The target is a recombinase from Bacillota.

Target sequence: MEETYEEYEEKCREIRRQNEELLKLFESDMASLSPKTIQKHLDNVDFYINNYLLREDALTMENGVAYLDSFLGYFFIRKCMWSTLATIKGTAASIKKFYKCMLDHGKLKKEQYEYLCSEIKDSLQQWMDDCAQYNDPDAESPFMFF

Starting minibinder sequence: MINLTKKEANEILEAMWEKLAEMQDELLEYAKKYGKKSEDVKELVKKYDAFFLETKRFGSKQNREGKVNKEKELEIRFAKLRAKIFKIL

Computed backbone of the complex, before any changes:
């Protein structure tokens, strides 16, 4: 049974409040890095946990350990104009760093973190290759001719 | 338009961005009217995705030919102005 739009939005507002606290924790965990580097990691993770995870369902940060392939392997490539080899690699690094912070602060189980790391290790090159192919102006279009 | 000038390439790219913005407004209105899971919205998303890729590849080609620079700044601004669209796409 599909929840009402109001129920979904209320859950998302609560998750956004939680995510704000998690991002503050993540920021403090990176105090040794430059302000520019910190902000880049925050922007990448904010987009993932808020814009991506909450776009169809009310998914928590913890749920997010299982969605990297759908995010970096499909959505990021096709729906984000800024997707490139470099931004895929940088976004994956930001997400991995964030989830390490979550593990270190008892907000994630070790096996969840290991699952996420394994997904990145096994798939990062494929995500980058797919993005390069998608962005190639000389490549055949994947869309039907209409 | 095989041998476009820098001015022509930038004018075309800007027009493509303007069209994408119009399609985003239409998507937001359709989602409100018909529901984001309706077939009407799904079909418009397909058209949006196709034109989005044309824009991205056109920009990449013109950048490779040295006619367009700094397109990534436009992409960032575009994403920030239309963040609600990601709930539909």
């Amino acid at each position: 049974m599909e929840e009402t739009y109001e129920e979904y939005e209320e859950k998302c507002r609560e998750i956004r409040r939680q995510n704000e606290e998690l991002l503050k924790l993540f920021e403090s965990d990176m105090a040794s890095l430059s302000p520019k580097t910190i902000q880049k990691h925050l922007d990448n993770v904010d987009f993932y946990i808020n814009n991506y995870l909450l776009r169809e369902d009310a998914l928590t940060m913890e749920n997010g350990v299982a969605y990297l392939d759908s995010f970096l392997g499909y959505f990021f490539i096709r729906k984000c104009m800024w997707s490139t080899l470099a931004t895929i690699k940088g976004t994956a690094a930001s997400i991995k760093k964030f989830y390490k912070c979550m593990l270190d602060h008892g907000k994630l189980k070790k096996e969840q973190y290991e699952y996420l790391c394994s997904e990145i290790k096994d798939s990062l090159q494929q995500w980058m290759d797919d993005c390069a192919q998608y962005n190639d102006p000389d490549a055949e279009s994947p869309f039907m001719f209409f | 338009m095989i041998n476009l000038t820098k001015k022509e390439a930038n004018e075309i790219l800007e027009a493509m961005w303007e069209k994408l913005a119009e399609m985003q407004d239409e998507l937001l209105e359709y989602a409100k009217k018909y529901g984001k899971k309706s077939e009407d919205v799904k079909e418009l998303v397909k058209k949006y995705d196709a034109f989005f890729l044309e824009t991205k590849r056109f920009g990449s080609k013109q950048n490779r030919e040295g006619k367009v620079n700094k397109e990534k700044e436009l992409e960032i601004r575009f994403a920030k102005l239309r963040a609600k669209i990601f709930k539909i796409l």

All structures and binding effects here are computed predictions, not laboratory measurements.

## Design 1: L89E

Q: Does L89E make the binder stickier than the template, meaning the best design so far (here, the starting sequence)?

A: No, it is predicted to be far less sticky. L89, in the binder's terminal loop, rests against target K79, and with glutamate no reliable bound arrangement emerges. Although glutamate could pair with lysine's charge, this spot may prefer nonpolar contact with its hydrocarbon stem.

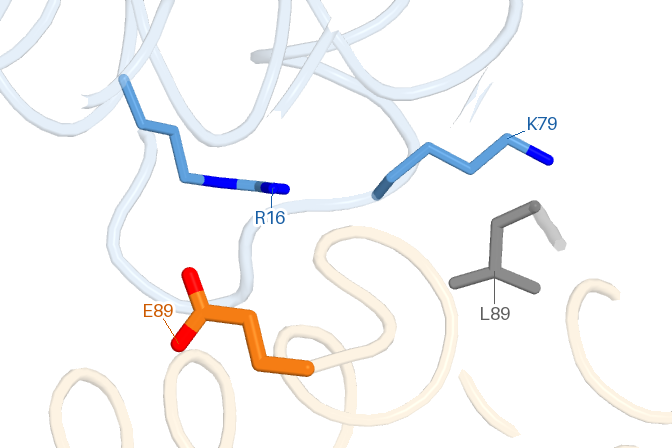
L89E overlaid on the template's pose near target R16 and K79, with the old side chain gray, the new one orange and target residues blue. In every panel, a dashed line is a polar contact in that particular model; the description keeps to bonds found in a majority of the models.

## Design 2: F52V, L53V, F86W

Q: Evaluate F52V, L53V and F86W together: better binder, worse binder, or equivalent?

A: A far worse predicted binder, with no convincing placement. In the template, helix 2 sets F52 against target R78 through M81 and L53 against target Y134, P142 and F143. On helix 4, F86 meets target F47, F75 and W82. The valines may leave gaps and tryptophan may crowd its site, but their effects cannot be separated.

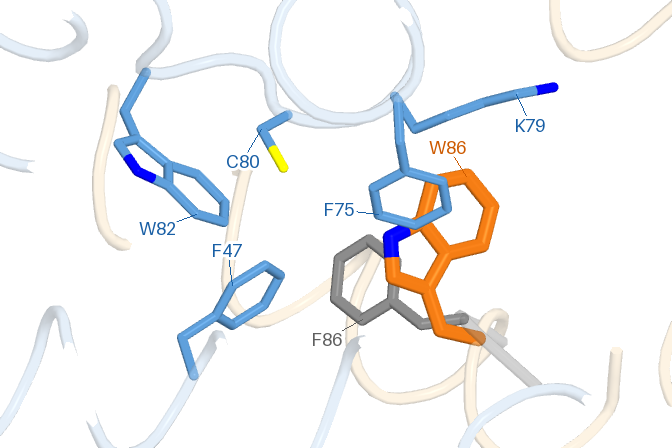
F86W overlaid on the template's pose, with target F47, F75, K79, C80 and W82.

## Design 3: F52D, F86V

Q: Do F52D and F86V give better affinity than the template has?

A: No, predicted affinity is poorer, and the binder sits differently. D52 forms a salt bridge with target K79 in place of phenylalanine's broad contact. V86 touches target E56 instead of the aromatic cluster. The new charge pair apparently cannot repay the lost nonpolar packing.

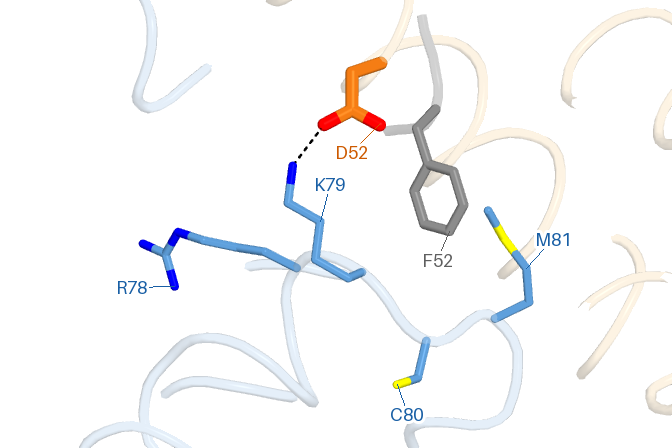
F52D beside target R78, K79, C80 and M81.

## Design 4: F52Y, R64M

Q: Are F52Y and R64M tolerated without loss of affinity?

A: No, predicted affinity falls sharply, and the binder's placement is uncertain. Tyrosine adds a hydroxyl where F52 meets target R78 through M81, while methionine removes the charge that pairs R64, also on helix 2, with target D138. Either change could be responsible.

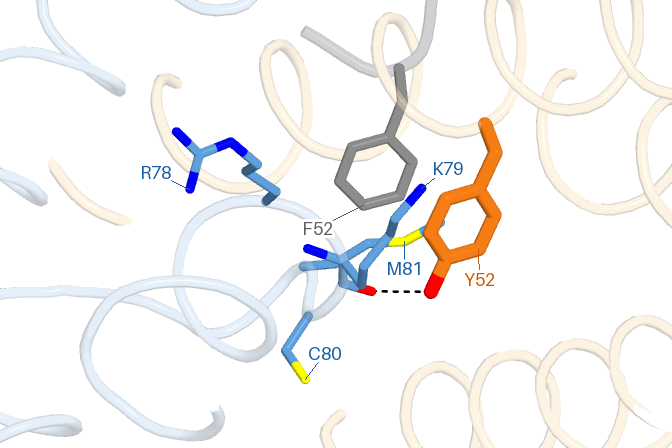
F52Y with target R78, K79, C80 and M81.

## Design 5: G59M

Q: Does G59M make this binder stickier to the target?

A: Yes, it is predicted to be far stickier, and this design becomes the template. G59, on helix 2, has no steady target contact, whereas methionine reaches target M81. Binder K56 gains a hydrogen bond to the target's S83 backbone and R64 a salt bridge to target D136, while binder E75 leaves M81. Covering M81 may help, as may replacing flexible glycine with a residue better suited to a helix.

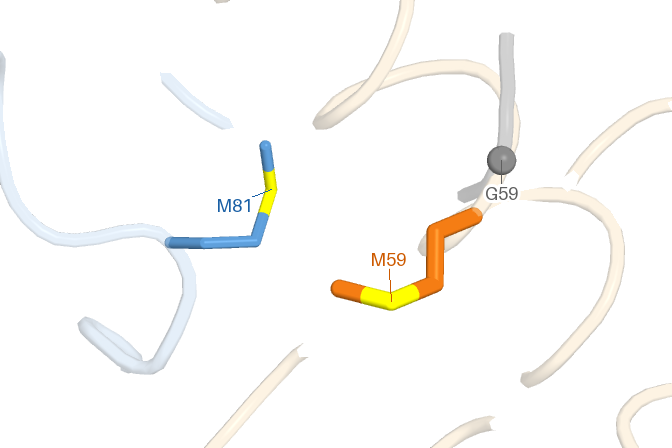
G59M beside target M81.

## Design 6: D40E, A83P

Q: Evaluate D40E with A83P: better binder, worse binder, or equivalent?

A: A far better predicted binder, so both edits join the template. Their own contacts do not explain it: before and after, position 40 on helix 2 has no steady partner and position 83 on helix 4 only grazes target N51. Elsewhere, binder L20 gains target M81, F52 gains target Y134, and binder K56 rearranges its hydrogen bonds. Proline might adjust how the helices sit, but neither edit is tested alone.

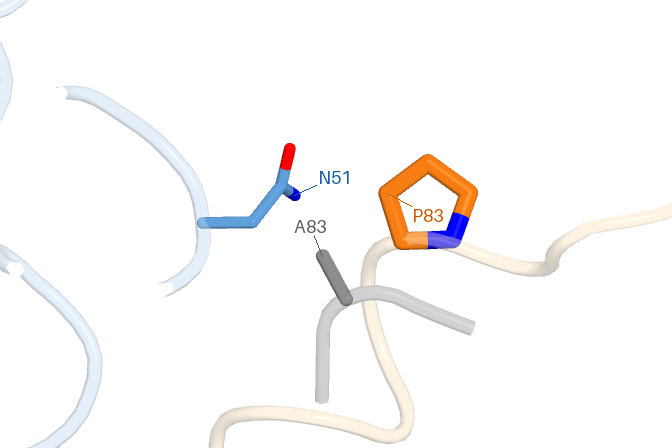
A83P near target N51.

## Design 7: S60L

Q: Does S60L give better affinity than the template has?

A: No, computed affinity is poorer. On helix 2, S60 hydrogen-bonds to the backbone of target N135, which leucine can only lean against. Binder K56 and R57 also lose hydrogen bonds to the target backbone at M81 and Q133, respectively. In this template, the added bulk seems a poor trade for those polar links.

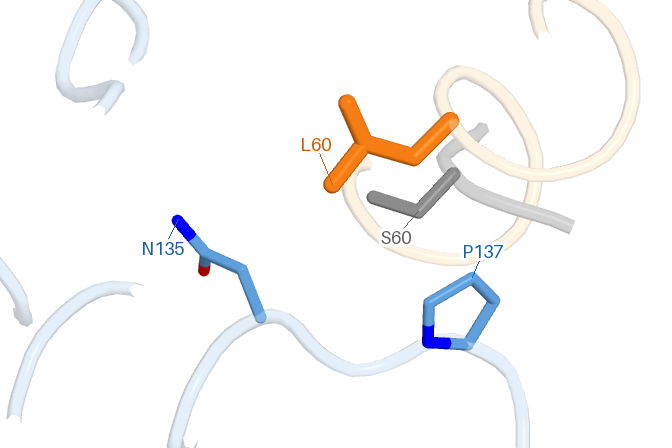
S60L beside target N135 and P137.

## Design 8: D49L, R64V

Q: Are D49L and R64V tolerated without loss of affinity?

A: No, much of the predicted affinity is lost, and no dependable complex emerges. In the template's helix 2, D49 pairs with target K79 and touches F143, while R64 pairs with target D138 and touches P137. Nonpolar replacements can form neither salt bridge, suggesting that at least one matters.

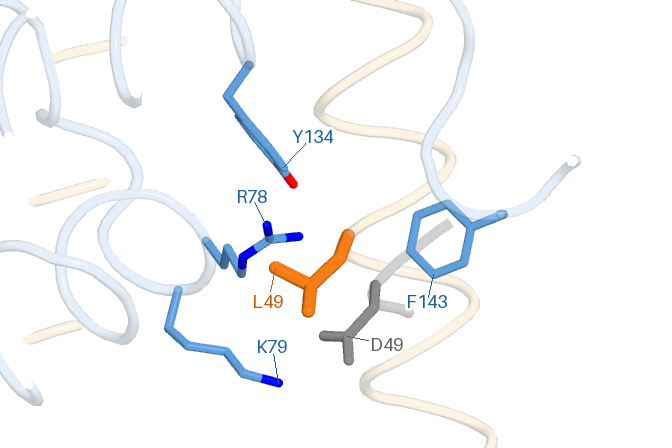
D49L overlaid on the template's pose, with target R78, K79, Y134 and F143.

## Design 9: K46M, S60L, R77Y

Q: Do K46M, S60L and R77Y make this binder stickier?

A: Yes, it is modelled as stickier, and all three edits enter the template. On helix 3, R77 touches target M81, while tyrosine reaches both M81 and W82. M46, on helix 2, brushes target F143, where lysine had no steady contact. L60 again trades a hydrogen bond for packing against target N135. Since S60L alone is unfavorable, its companions probably compensate, perhaps through the tyrosine ring covering nonpolar surface.

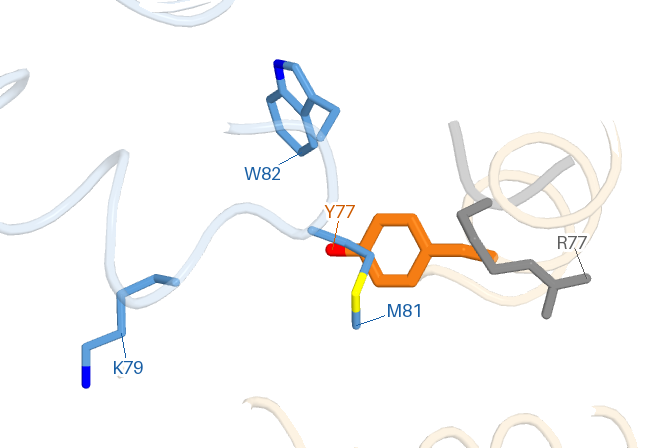
R77Y with target K79, M81 and W82, the old binder overlaid on the new pose.

## Design 10: L89V

Q: Evaluate L89V: better binder, worse binder, or equivalent?

A: About equivalent in the prediction, so the template keeps L89. Both residues lie against target K79 and hydrogen-bond to it through their own backbone. Alongside L89E, this suggests that nonpolar character matters more than exact size at the binder's end.

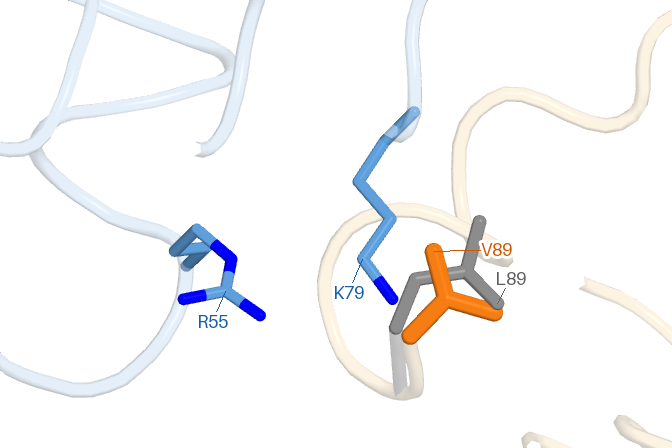
L89V near target R55 and K79.

## Design 11: F52M

Q: Does F52M give better affinity than the template has?

A: No, expected affinity is about equal, and F52 stays. Methionine preserves the contacts with target K79, C80 and M81. A flexible hydrophobic chain can apparently stand in for the aromatic ring.

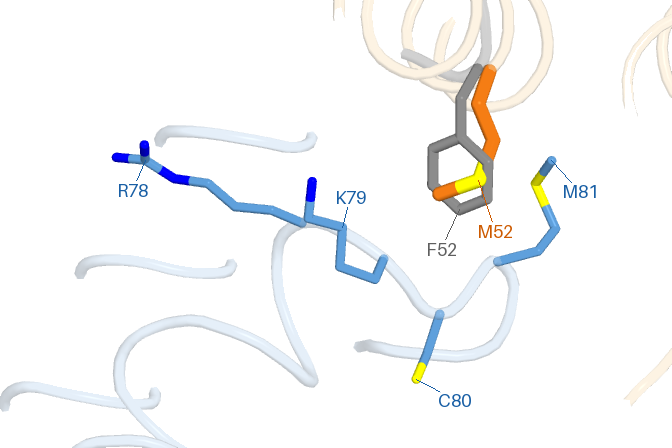
F52M beside target R78, K79, C80 and M81.

## Design 12: Y77E, P83S

Q: Are Y77E and P83S tolerated without loss of affinity?

A: No, predicted affinity drops. Glutamate gives up tyrosine's contacts with target M81 and W82, while serine, like proline, only skims target N51. Binder F86 also loses target W82. A charge probably suits this nonpolar patch poorly, though removing proline may contribute.

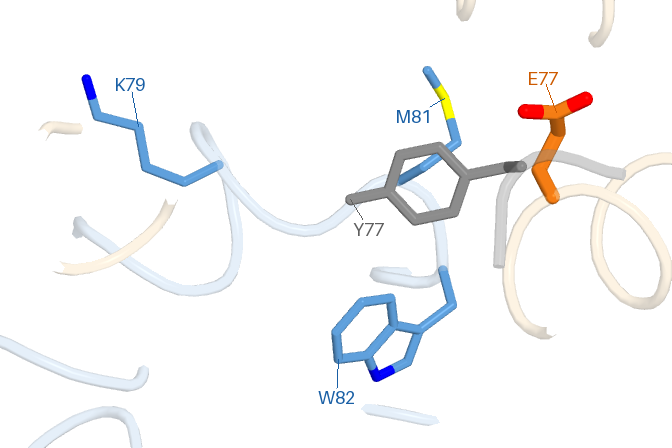
Y77E with target K79, M81 and W82.

## Design 13: A50E

Q: Does A50E make this binder stickier to the target?

A: No, it is predicted to be about equally sticky, and A50 stays. Either residue at this helix 2 position touches target F143. Glutamate finds no charged partner on the target, which may be why it adds nothing evident.

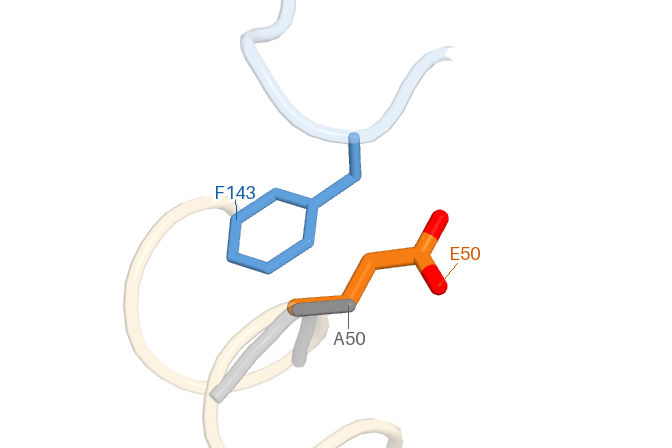
A50E beside target F143.

## Design 14: R57N, F86N

Q: Evaluate R57N with F86N: better binder, worse binder, or equivalent?

A: A far worse binder, by prediction. From helix 2, R57 hydrogen-bonds to the target backbone at Y134, D136 and A139; the shorter asparagine keeps only a contact with target P137. N86 meets target N51 instead of F47, F75 and W82. A polar anchor and an aromatic one vanish together, so their shares of the loss are unknown.

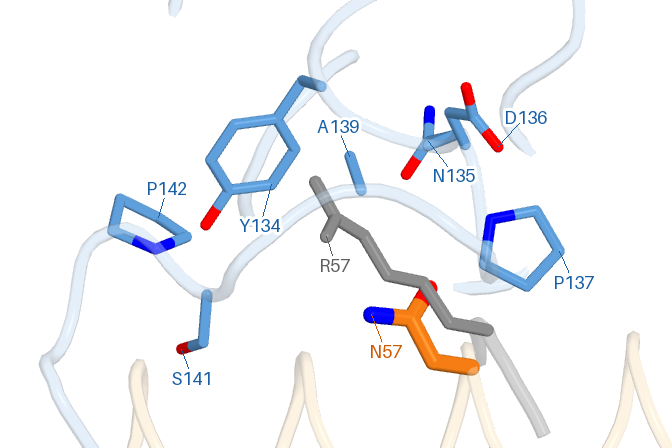
R57N with target Y134, N135, D136, P137 and A139.

## Design 15: M59I

Q: Does M59I give better affinity than the template has?

A: No, computed affinity is about equal, and M59 stays. Isoleucine lacks methionine's steady contact with target M81, yet does as well. The large gain from G59M may therefore owe more to replacing glycine in the helix, or the later edits may have made that contact dispensable.

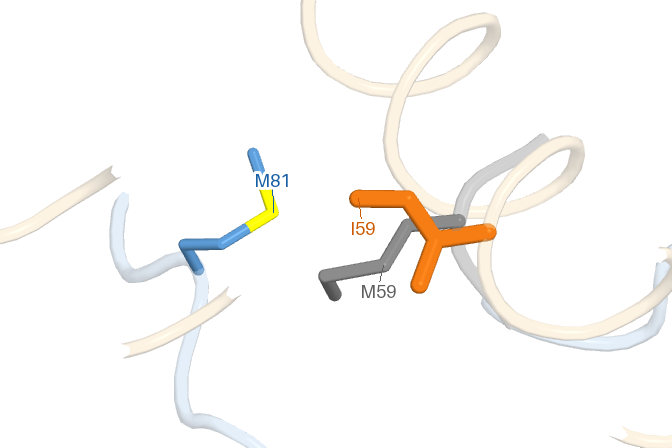
M59I near target M81.

## Design 16: K87L

Q: Is K87L tolerated without loss of affinity?

A: Yes, predicted affinity is essentially unchanged, though the template keeps K87. This helix 4 lysine hydrogen-bonds to target Y8 and the L54 backbone, but sits near the target's positive R16. Leucine retains only the contact with target R55. Relief from repulsion may offset the lost bonds.

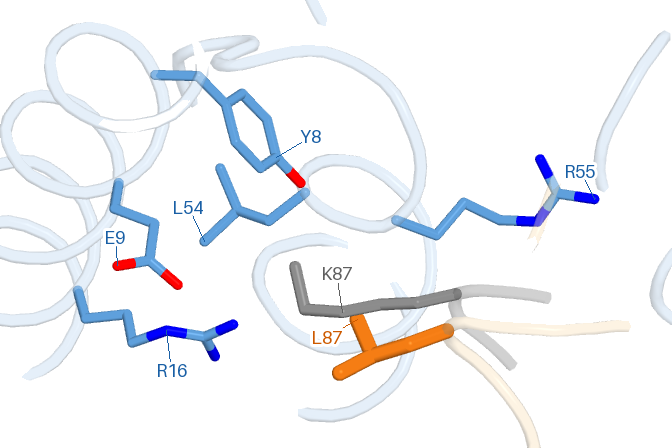
K87L with target Y8, E9, R16, L54 and R55.

## Design 17: D49T, L74S, K87R

Q: Do D49T, L74S and K87R make this binder stickier?

A: No, it is predicted to be far less sticky. T49 reduces the salt bridge with target K79 to a hydrogen bond. On helix 3, S74 loses leucine's hold on target M81 and W82. R87 gains a salt bridge with target E9 but remains near R16. The losses plausibly outweigh that gain, although no edit is isolated.

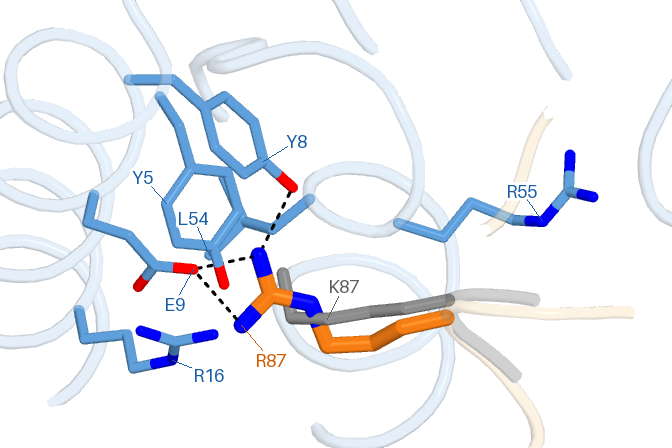
K87R with target Y5, Y8, E9, R16, L54 and R55.

## What the predictions favor

Design 9 is the best overall, predicted to bind far better than the start. It carries D40E, K46M, G59M, S60L, R77Y and A83P.

Final sequence: MINLTKKEANEILEAMWEKLAEMQDELLEYAKKYGKKSEEVKELVMKYDAFFLETKRFMLKQNREGKVNKEKELEIYFAKLRPKIFKIL

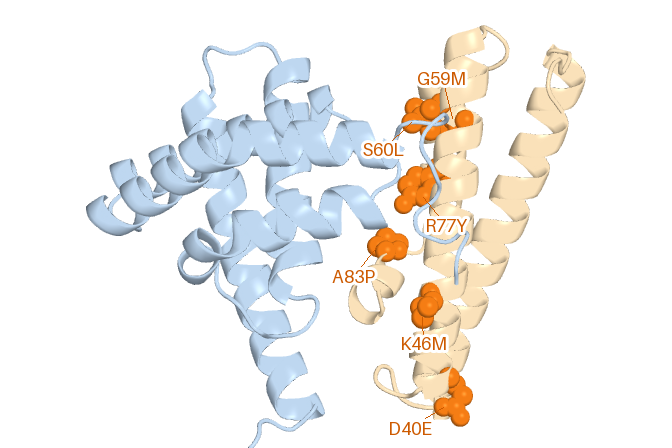
The final complex, with the target pale blue, the binder pale orange and side chains that differ from the start as orange spheres.

The predictions favor nonpolar cover over target M81 and W82, supplied by binder W17, F52, M59, L74, Y77 and F78. Position 52 accepts phenylalanine or methionine, and position 59 methionine or isoleucine rather than glycine. Binder F86 fits the aromatic cluster of target F47, F75 and W82, while binder L53 meets target Y134, P142 and F143. At the binder's end, leucine or valine suits target K79.

Helix 2 supplies the favored polar contacts: acidic D49 opposite target K79, basic R64 opposite target D138, and the long hydrogen-bond donors K56 and R57 reaching the target backbone. Binder E40 and P83 are favored as a pair despite little direct contact, while positions 50 and 87 allow some variation.

The predictions argue against glutamate at binder position 89 and against S60L on its own. They also disfavor designs that remove the charges at 49 or 64, shorten R57, replace F86, or put small or charged residues in place of the large nonpolar ones around target M81 and W82, though these warnings rest on combined edits.